Fitting a helical minibinder to L-threonylcarbamoyladenylate synthase

This site on L-threonylcarbamoyladenylate synthase from Spirochaetota posed a mixed chemical problem: greasy strands lay beside arginines and polar loops, so a binder had to cover hydrocarbon without stranding charges or hydrogen-bonding groups. All structures and binding outcomes here were predictions from modeled complexes, not measurements.

Target: MKIDAAEPGLAERLADSLSAGGVVIMPCDTIYGIVGPAPASQDRIRELKGRGEKSFLQLIAGPHWLPRFAVPAVPDRLSGYWPGPLTLIFPTGQGSVALRVPADPRLRLLLEKLDRPLYSTSVNRSGYPALWRIADILGEFETVVDLVVDAGDLPGRLPSTIVDLSQRPFRVLRQGALSIPPEALR

Starting binder: MADDSIFDLLKDLIDDVLSVPDAVFERNIEILASMKDTYPRFYEYYKKRLKENPERRAAWERFMQ

Predicted complex (target, then binder):
């Protein structure tokens, strides 16, 4: 099933599919993402990506959801980057969690309506480049996901920047769309 | 182990980084080089993935010279 990103009623269609436990492909601020409700969709997204057990980034509606993960508030020097293309890895009692507050206000409203996090990962099988052409995405994934949001081709977009909060100074693990000044990592 | 939990979160990052423009990839070479001691499983996994992209591997090898 495919829907044009400009279609009226897109938000309702996404909310219906995701509330039912569906897995969708949609733009996630930056690049196309494979998206599904946490935790229910984890095994299905692992199967779509291929081999191995994997944890995934979770999209959240805002920093007010952080207590749901039993993690502290965003460090002050980093708080201004949310909403935005920043993924923060928080240490937890049982490991780590990767969280992002998306820049797109429509995606934040969707998250509030769902009242649960969404997993987000690049559109590819593990080990292959992320797909950005809508024709390639449809050719490989349309029959194995519940909905594809067609926003056209998304060339040249950068993924989120990733910062690990488990130690000081904080460590940038991937530079994507956001350049973090060194003083914000202390 | 903190490395194990971080590794599970980071494995798919490689695919995204390998397809970014050259200038952004070069910044990520510097980041990868800094990970060897702190994130050794991710560092070794990333190095394995570089051989599927000879241009990226060549940039890594030049940086490490």
């Amino acid at each position: 099933m495919k829907i044009d990103a400009a279609e009226p009623g897109l938000a309702e269609r996404l909310a219906d599919s995701l509330s039912a436990g569906g897995v969708v492909i949609m733009p996630c601020d930056t690049i196309y993402g494979i998206v599904g409700p946490a935790p229910a969709s984890q095994d299905r997204i692992r199967e779509l990506k291929g081999r191995g057990e994997k944890s995934f980034l979770q999209l959240i509606a805002g920093p007010h959801w952080l207590p749901r993960f039993a993690v502290p508030a965003v460090p002050d020097r980093l708080s201004g980057y949310w909403p935005g293309p920043l993924t923060l890895i928080f240490p937890t009692g049982q490991g780590s969690v990767a969280l992002r507050v998306p820049a797109d206000p429509r995606l934040r409203l969707l998250l509030e309506k769902l009242d649960r996090p969404l997993y987000s990962t690049s559109v590819n099988r593990s080990g292959y480049p992320a797909l950005w052409r809508i024709a390639d995405i449809l050719g490989e994934f349309e029959t194995v996901v519940d909905l594809v949001v067609d926003a056209g081709d998304l060339p040249g977009r950068l993924p989120s920047t990733i910062v690990d909060l488990s130690q000081r100074p904080f460590r940038v693990l991937r530079q994507g769309a956001l350049s973090i000044p060194p003083e914000a990592l202390r | 182990m903190a490395d194990d939990s971080i590794f599970d979160l980071l494995k798919d990052l490689i695919d995204d980084v390998l397809s970014v423009p050259d200038a952004v990839f070069e910044r990520n070479i510097e980041i990868l080089a800094s990970m060897k001691d702190t994130y050794p499983r991710f560092y070794e996994y990333y190095k394995k993935r570089l051989k599927e992209n000879p241009e990226r591997r060549a940039a890594w090898e030049r940086f490490m010279q």

The 65-residue binder laid its first helix across target Phe56, Ile89 and Ile162, and its second along target Arg171 to Gln175. Each round altered the baseline, the best binder so far.

Round 1 paired p.Pro21Gln, in a loop, with p.Arg27Tyr, in helix 2, and was predicted to diminish binding sharply. The original residues only grazed target Leu158 and Gln175, respectively. The variant could not be placed reliably, and such faint contacts did not explain why.

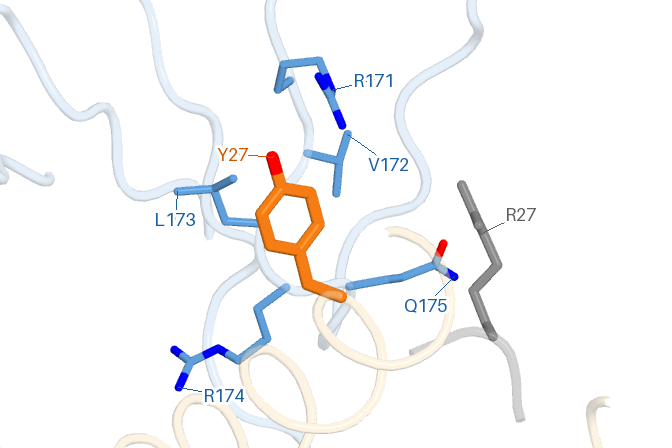
Binder p.Arg27Tyr overlaid on the earlier pose near target Arg171 to Gln175, with the old side chain gray, the new orange and target residues blue. These views use one predicted model apiece and draw its polar contacts as dashes; some don't hold up in repeat predictions, and the text doesn't count them.

Round 2 combined p.Arg27Lys, p.Asn28Ala and p.Arg49Phe, giving a far poorer predicted binder. Binder Asn28 and Arg49 (helix 3) had hydrogen-bonded to the target backbone at Gln175 and Gly127. Neither replacement side chain could do that, though no trustworthy pose emerged to test this explanation.

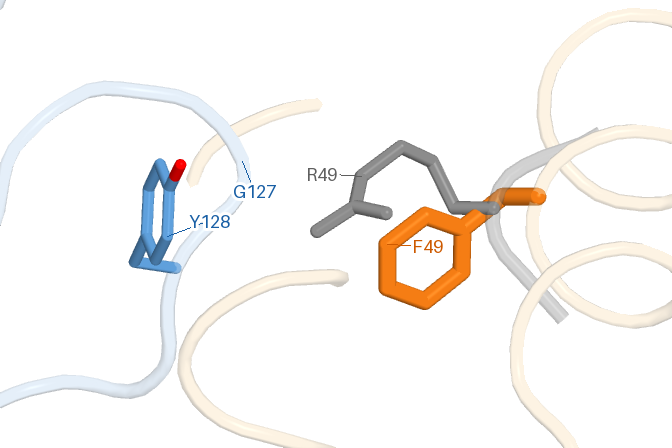
Binder p.Arg49Phe beside target Gly127 and Tyr128.

In round 3, p.Leu9Ile, p.Lys11Glu, p.Asp16Glu and p.Arg27Ile were together predicted to be neutral. Binder Glu11 gained a salt bridge to target Lys54, Glu16 preserved one to Arg174, and Ile27 leaned on Gln175. Binder Ile9 touched less of the target than leucine had, perhaps offsetting the gains.

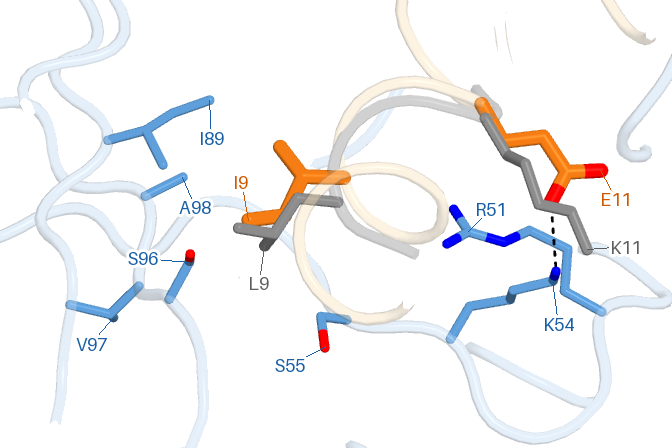
Binder p.Leu9Ile and p.Lys11Glu near target Lys54 and Ser96 to Ala98.

Round 4 brought p.Asp16Trp and p.Ser34Tyr, which were predicted to destabilize the complex greatly. Binder Trp16 lay against target Pro159 and Arg174 but forfeited aspartate's salt bridge and its hydrogen bond to Ser122. Binder Tyr34 likewise traded hydrogen bonding with target Arg171 for packing. Aromatic bulk apparently compensated poorly.

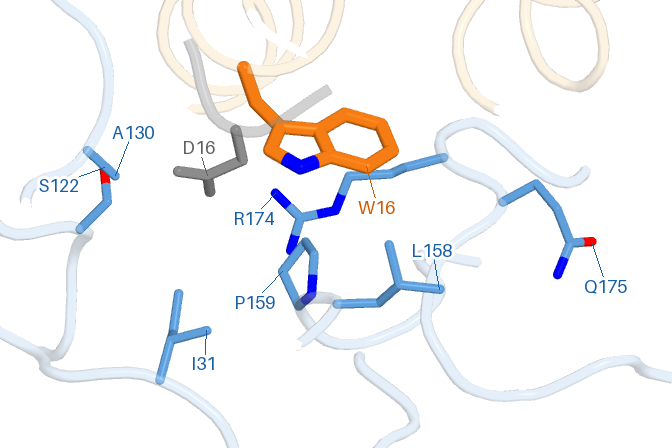
Binder p.Asp16Trp among target Ser122, Pro159 and Arg174.

Round 5 introduced p.Leu13Glu, p.Val20Met and p.Thr38Glu, and was predicted to boost binding. Binder position 13, in helix 1, exchanged hydrophobic contact with target Ile162 for a hydrogen bond to Thr121 and a salt bridge to Arg174, which binder Asp16 relinquished. Binder Met20 reached target Arg174, while Glu38 paired with Arg171 and Gln167. Matching acids to arginines plausibly helped, and all three substitutions entered the baseline.

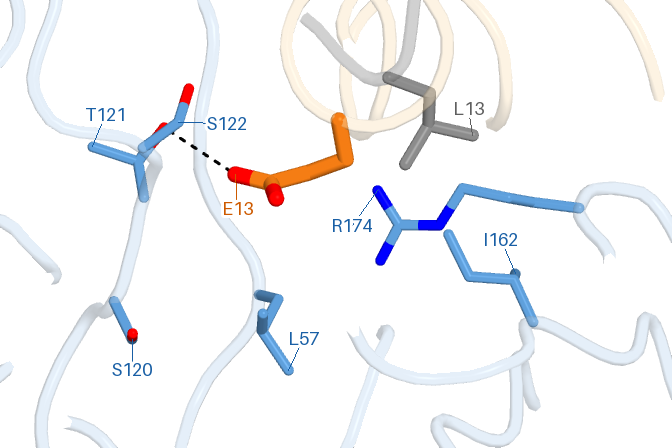
Binder p.Leu13Glu near target Thr121, Ile162 and Arg174.

Round 6 tried p.Ser5Gly and p.Ile31Gly, with no predicted change in binding. Contacts with target Gly95, Val172 and Leu173 disappeared, while binder Glu13 and Asp16 engaged Arg174 further, possibly compensating. The baseline stayed.

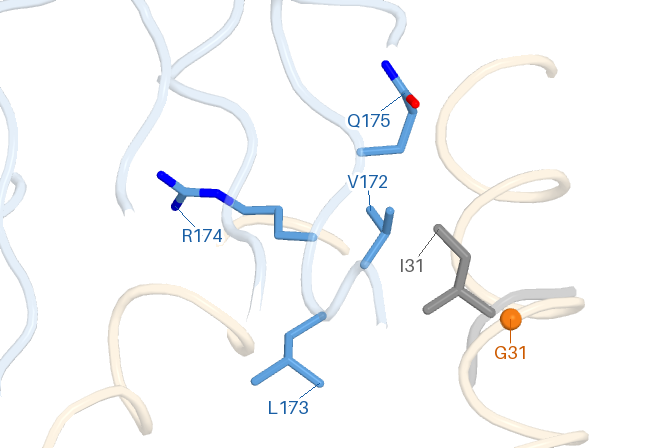
Binder p.Ile31Gly opposite target Val172 to Gln175.

With p.Leu10Phe, p.Pro21Ile, p.Arg27Met and p.Arg49Phe, round 7 was predicted to bind far more weakly. Binder Leu10 had nestled against target Ile89 and Ile162, where a ring might not fit, and Arg49 again lost its hydrogen-bonding group. Without a credible pose, the cause remained uncertain.

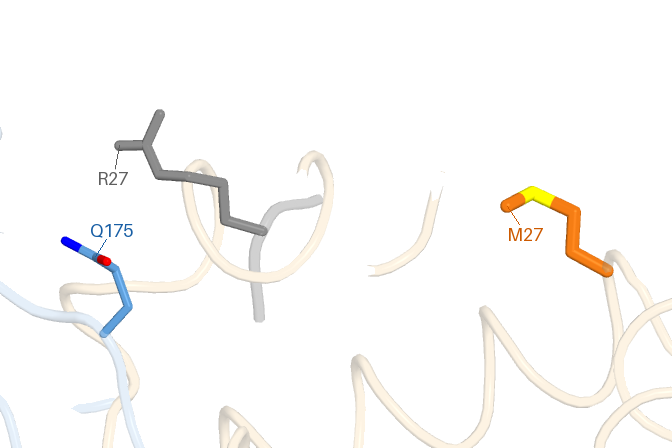
Binder p.Arg27Met overlaid on the earlier pose beside target Gln175.

The round 8 pair, p.Ile6Leu and p.Phe42Val, was predicted to be neutral. Leucine maintained isoleucine's hydrophobic contact with target Ile89, and binder Phe42, in helix 3, had only brushed target Leu173, so shrinking it presumably sacrificed little.

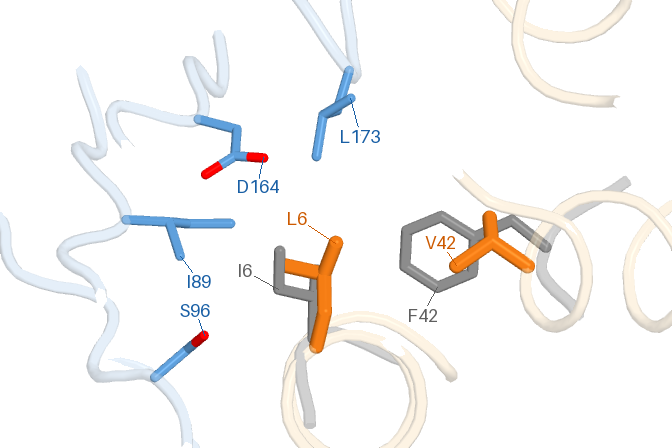
Binder p.Ile6Leu and p.Phe42Val near target Ile89 and Leu173.

Round 9 joined p.Ile6Leu to p.Asp12Thr and p.Ile31Trp, a set predicted to be strongly deleterious. Binder Asp12 had formed salt bridges with target Lys49 and Arg51; uncharged threonine instead bonded to the Ser55 backbone. Binder Trp31 still met target Val172 and Leu173, but the pose shifted. Lost charge or added bulk seemed likelier causes than the previously tolerated leucine.

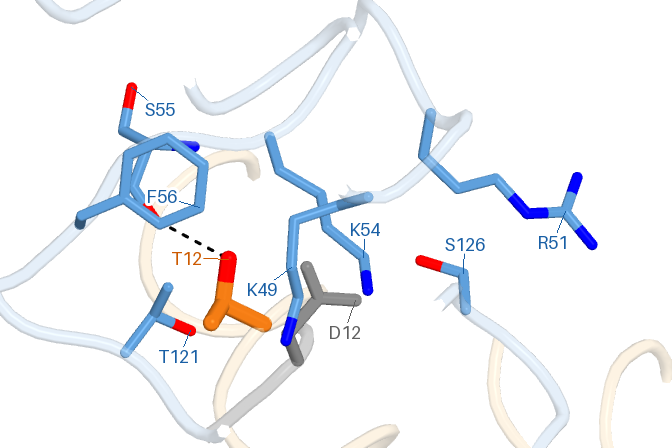
Binder p.Asp12Thr near target Lys49, Arg51 and Ser55.

In round 10, p.Leu9Ile and p.Ser19Tyr were predicted to stabilize the complex, and both were kept. Binder Ser19, ending helix 1, had hardly reached the target; tyrosine rested against Tyr128 and Pro129 and hydrogen-bonded to the Gly127 backbone. Binder Ile9 exchanged target Ser55 and Ala98 for Leu57. The tyrosine offered an appealing explanation, though it was never tested alone.

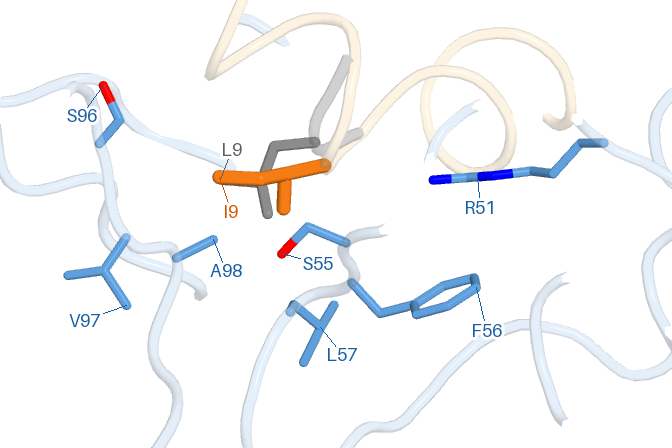
Binder p.Leu9Ile beside target Phe56, Leu57, Ser96 and Val97.

Round 11 made p.Asp12Leu, p.Met20Tyr, p.Asn28Thr and p.Tyr39Gln, yielding a much poorer predicted binder. Binder Tyr20 and Thr28 retained contacts with target Pro159 and Gln175. However, Leu12 surrendered aspartate's salt bridges, and Gln39, in the loop after helix 2, lost tyrosine's hydrogen bond to target Asp164 and its cover over Arg171 and Leu173.

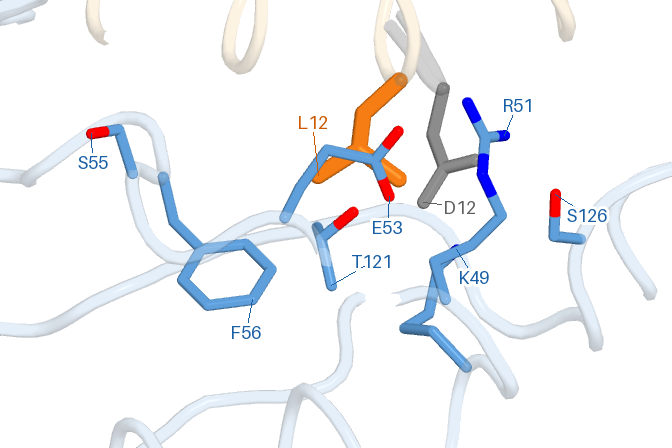
Binder p.Asp12Leu near target Lys49, Arg51, Glu53 and Phe56.

Round 12, comprising p.Met20Leu, p.Asn28Met and p.Tyr39Val, was predicted to diminish binding severely. Binder Leu20 still touched target Pro159, but Met28 lost the hydrogen bond to Gln175, and Val39 scarcely reached Arg171 and Leu173. Tyrosine's combination of a broad ring and a hydroxyl again looked hard to replace.

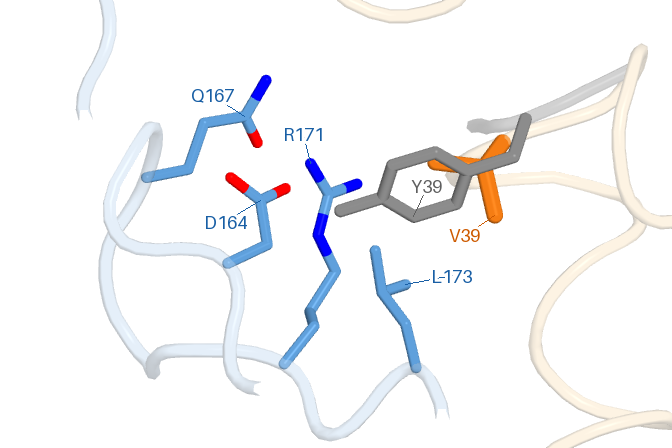
Binder p.Tyr39Val facing target Asp164, Arg171 and Leu173.

For round 13, p.Leu10Phe, p.Glu13Tyr, p.Asp16Gly and p.Asn28Lys were predicted to be highly deleterious. No dependable pose resulted. Binder Glu13 and Asp16 had hydrogen-bonded to target Thr121, Ser122 and Asn124, so removing both acids while crowding helix 1 with rings may have undone that fit.

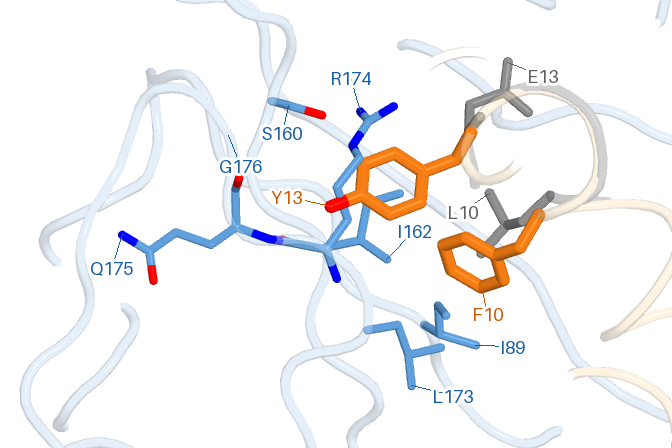
Binder p.Glu13Tyr and p.Leu10Phe overlaid on the earlier pose near target Ile89, Ile162 and Arg174.

Round 14 tested p.Asn28Phe and p.Ser34Ile, which left predicted binding essentially unchanged. These helix 2 positions lost hydrogen bonds to target Gln175 and Arg171, while binder Arg27 picked up Gln175. Neither original bond appeared indispensable, cautioning against blaming Asn28 alone for earlier losses.

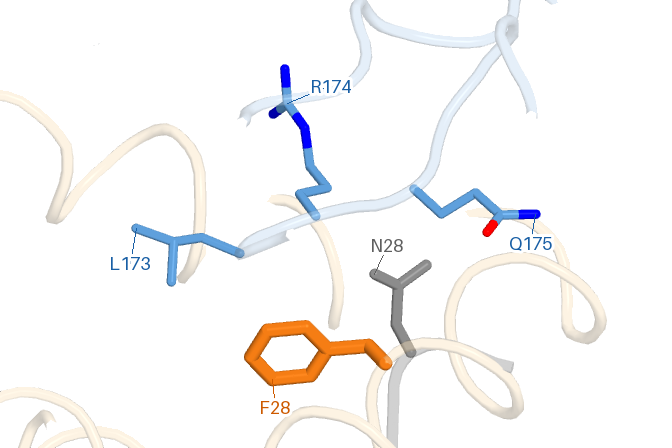
Binder p.Asn28Phe near target Leu173 to Gln175.

Round 15 combined p.Ile14Leu, p.Asp16Gln, p.Val17Ile and p.Val24Glu, and was predicted to bind more tightly. Binder Gln16 left target Ser122 and Asn124 to hydrogen-bond with the backbone of Tyr128 and Ala130, a role suited to its longer, neutral amide. Binder Leu14 extended from target Leu173 to Arg174, while Ile17 and Glu24 preserved contacts with Arg174 and Leu158. All four joined the baseline.

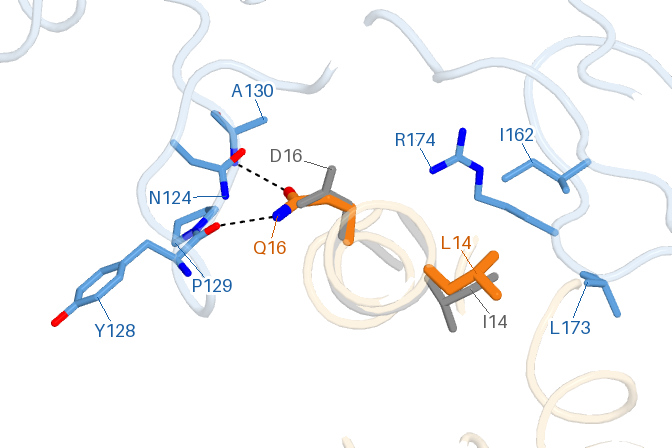
Binder p.Asp16Gln and p.Ile14Leu near target Tyr128 to Ala130, Leu173 and Arg174.

In round 16, p.Ile6Leu, p.Ile9Trp, p.Gln16His and p.Arg27Gly were predicted to diminish binding and were not kept. Binder Trp9 met target Phe56, Leu57 and Ala98, while Leu6 moved from Ile89 into position 9's former surroundings, suggesting a displaced helix. Binder His16 abandoned the loop backbone for target Ser122, and Gly27 lost only a glancing contact.

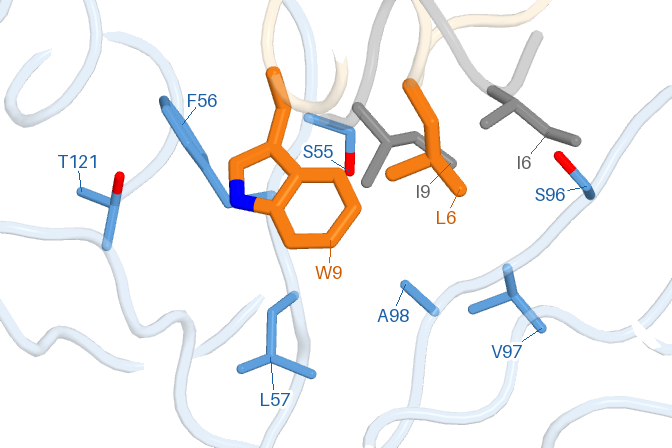
Binder p.Ile9Trp and p.Ile6Leu near target Ser55 to Leu57 and Ser96 to Ala98.

The round 15 design finished best overall, a far better predicted binder than the start, with a confidently modeled interface.

Final binder: MADDSIFDILKDELDQILYMPDAEFERNIEILASMKDEYPRFYEYYKKRLKENPERRAAWERFMQ

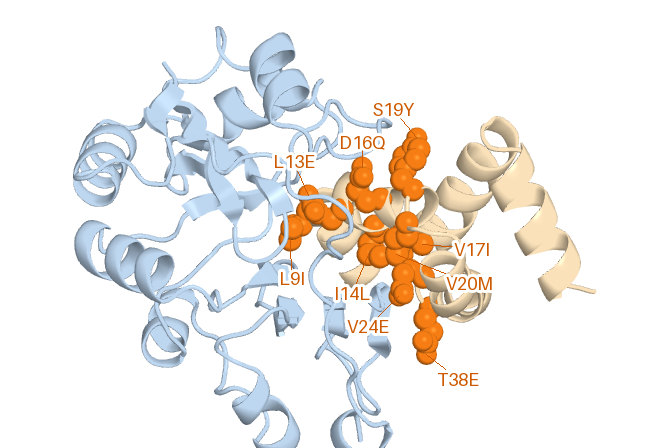
The final complex, with the target pale blue, the binder pale orange and side chains differing from the start as orange spheres.

Although substitutions always came in groups, the predictions favored a consistent arrangement. Aliphatic side chains at binder positions 6, 9, 10 and 14 covered target Phe56, Ile89, Ile162 and Leu173. Acids at binder positions 12, 13 and 38 met target Lys49, Thr121 and Arg171, respectively, with Glu13 also beside Arg174. Binder Gln16, Tyr19 and Arg49 supplied hydrogen bonds to the target backbone from Gly127 to Ala130, and binder Tyr39 linked target Asp164 with Leu173.

The predictions argued against removing the charge at binder position 12, replacing Tyr39, Pro21 or Arg49, and putting aromatic rings at 9, 10, 13 or 16. They favored compact hydrophobes over the target's strands and polar groups long enough to reach its charged side chains and exposed loop backbone.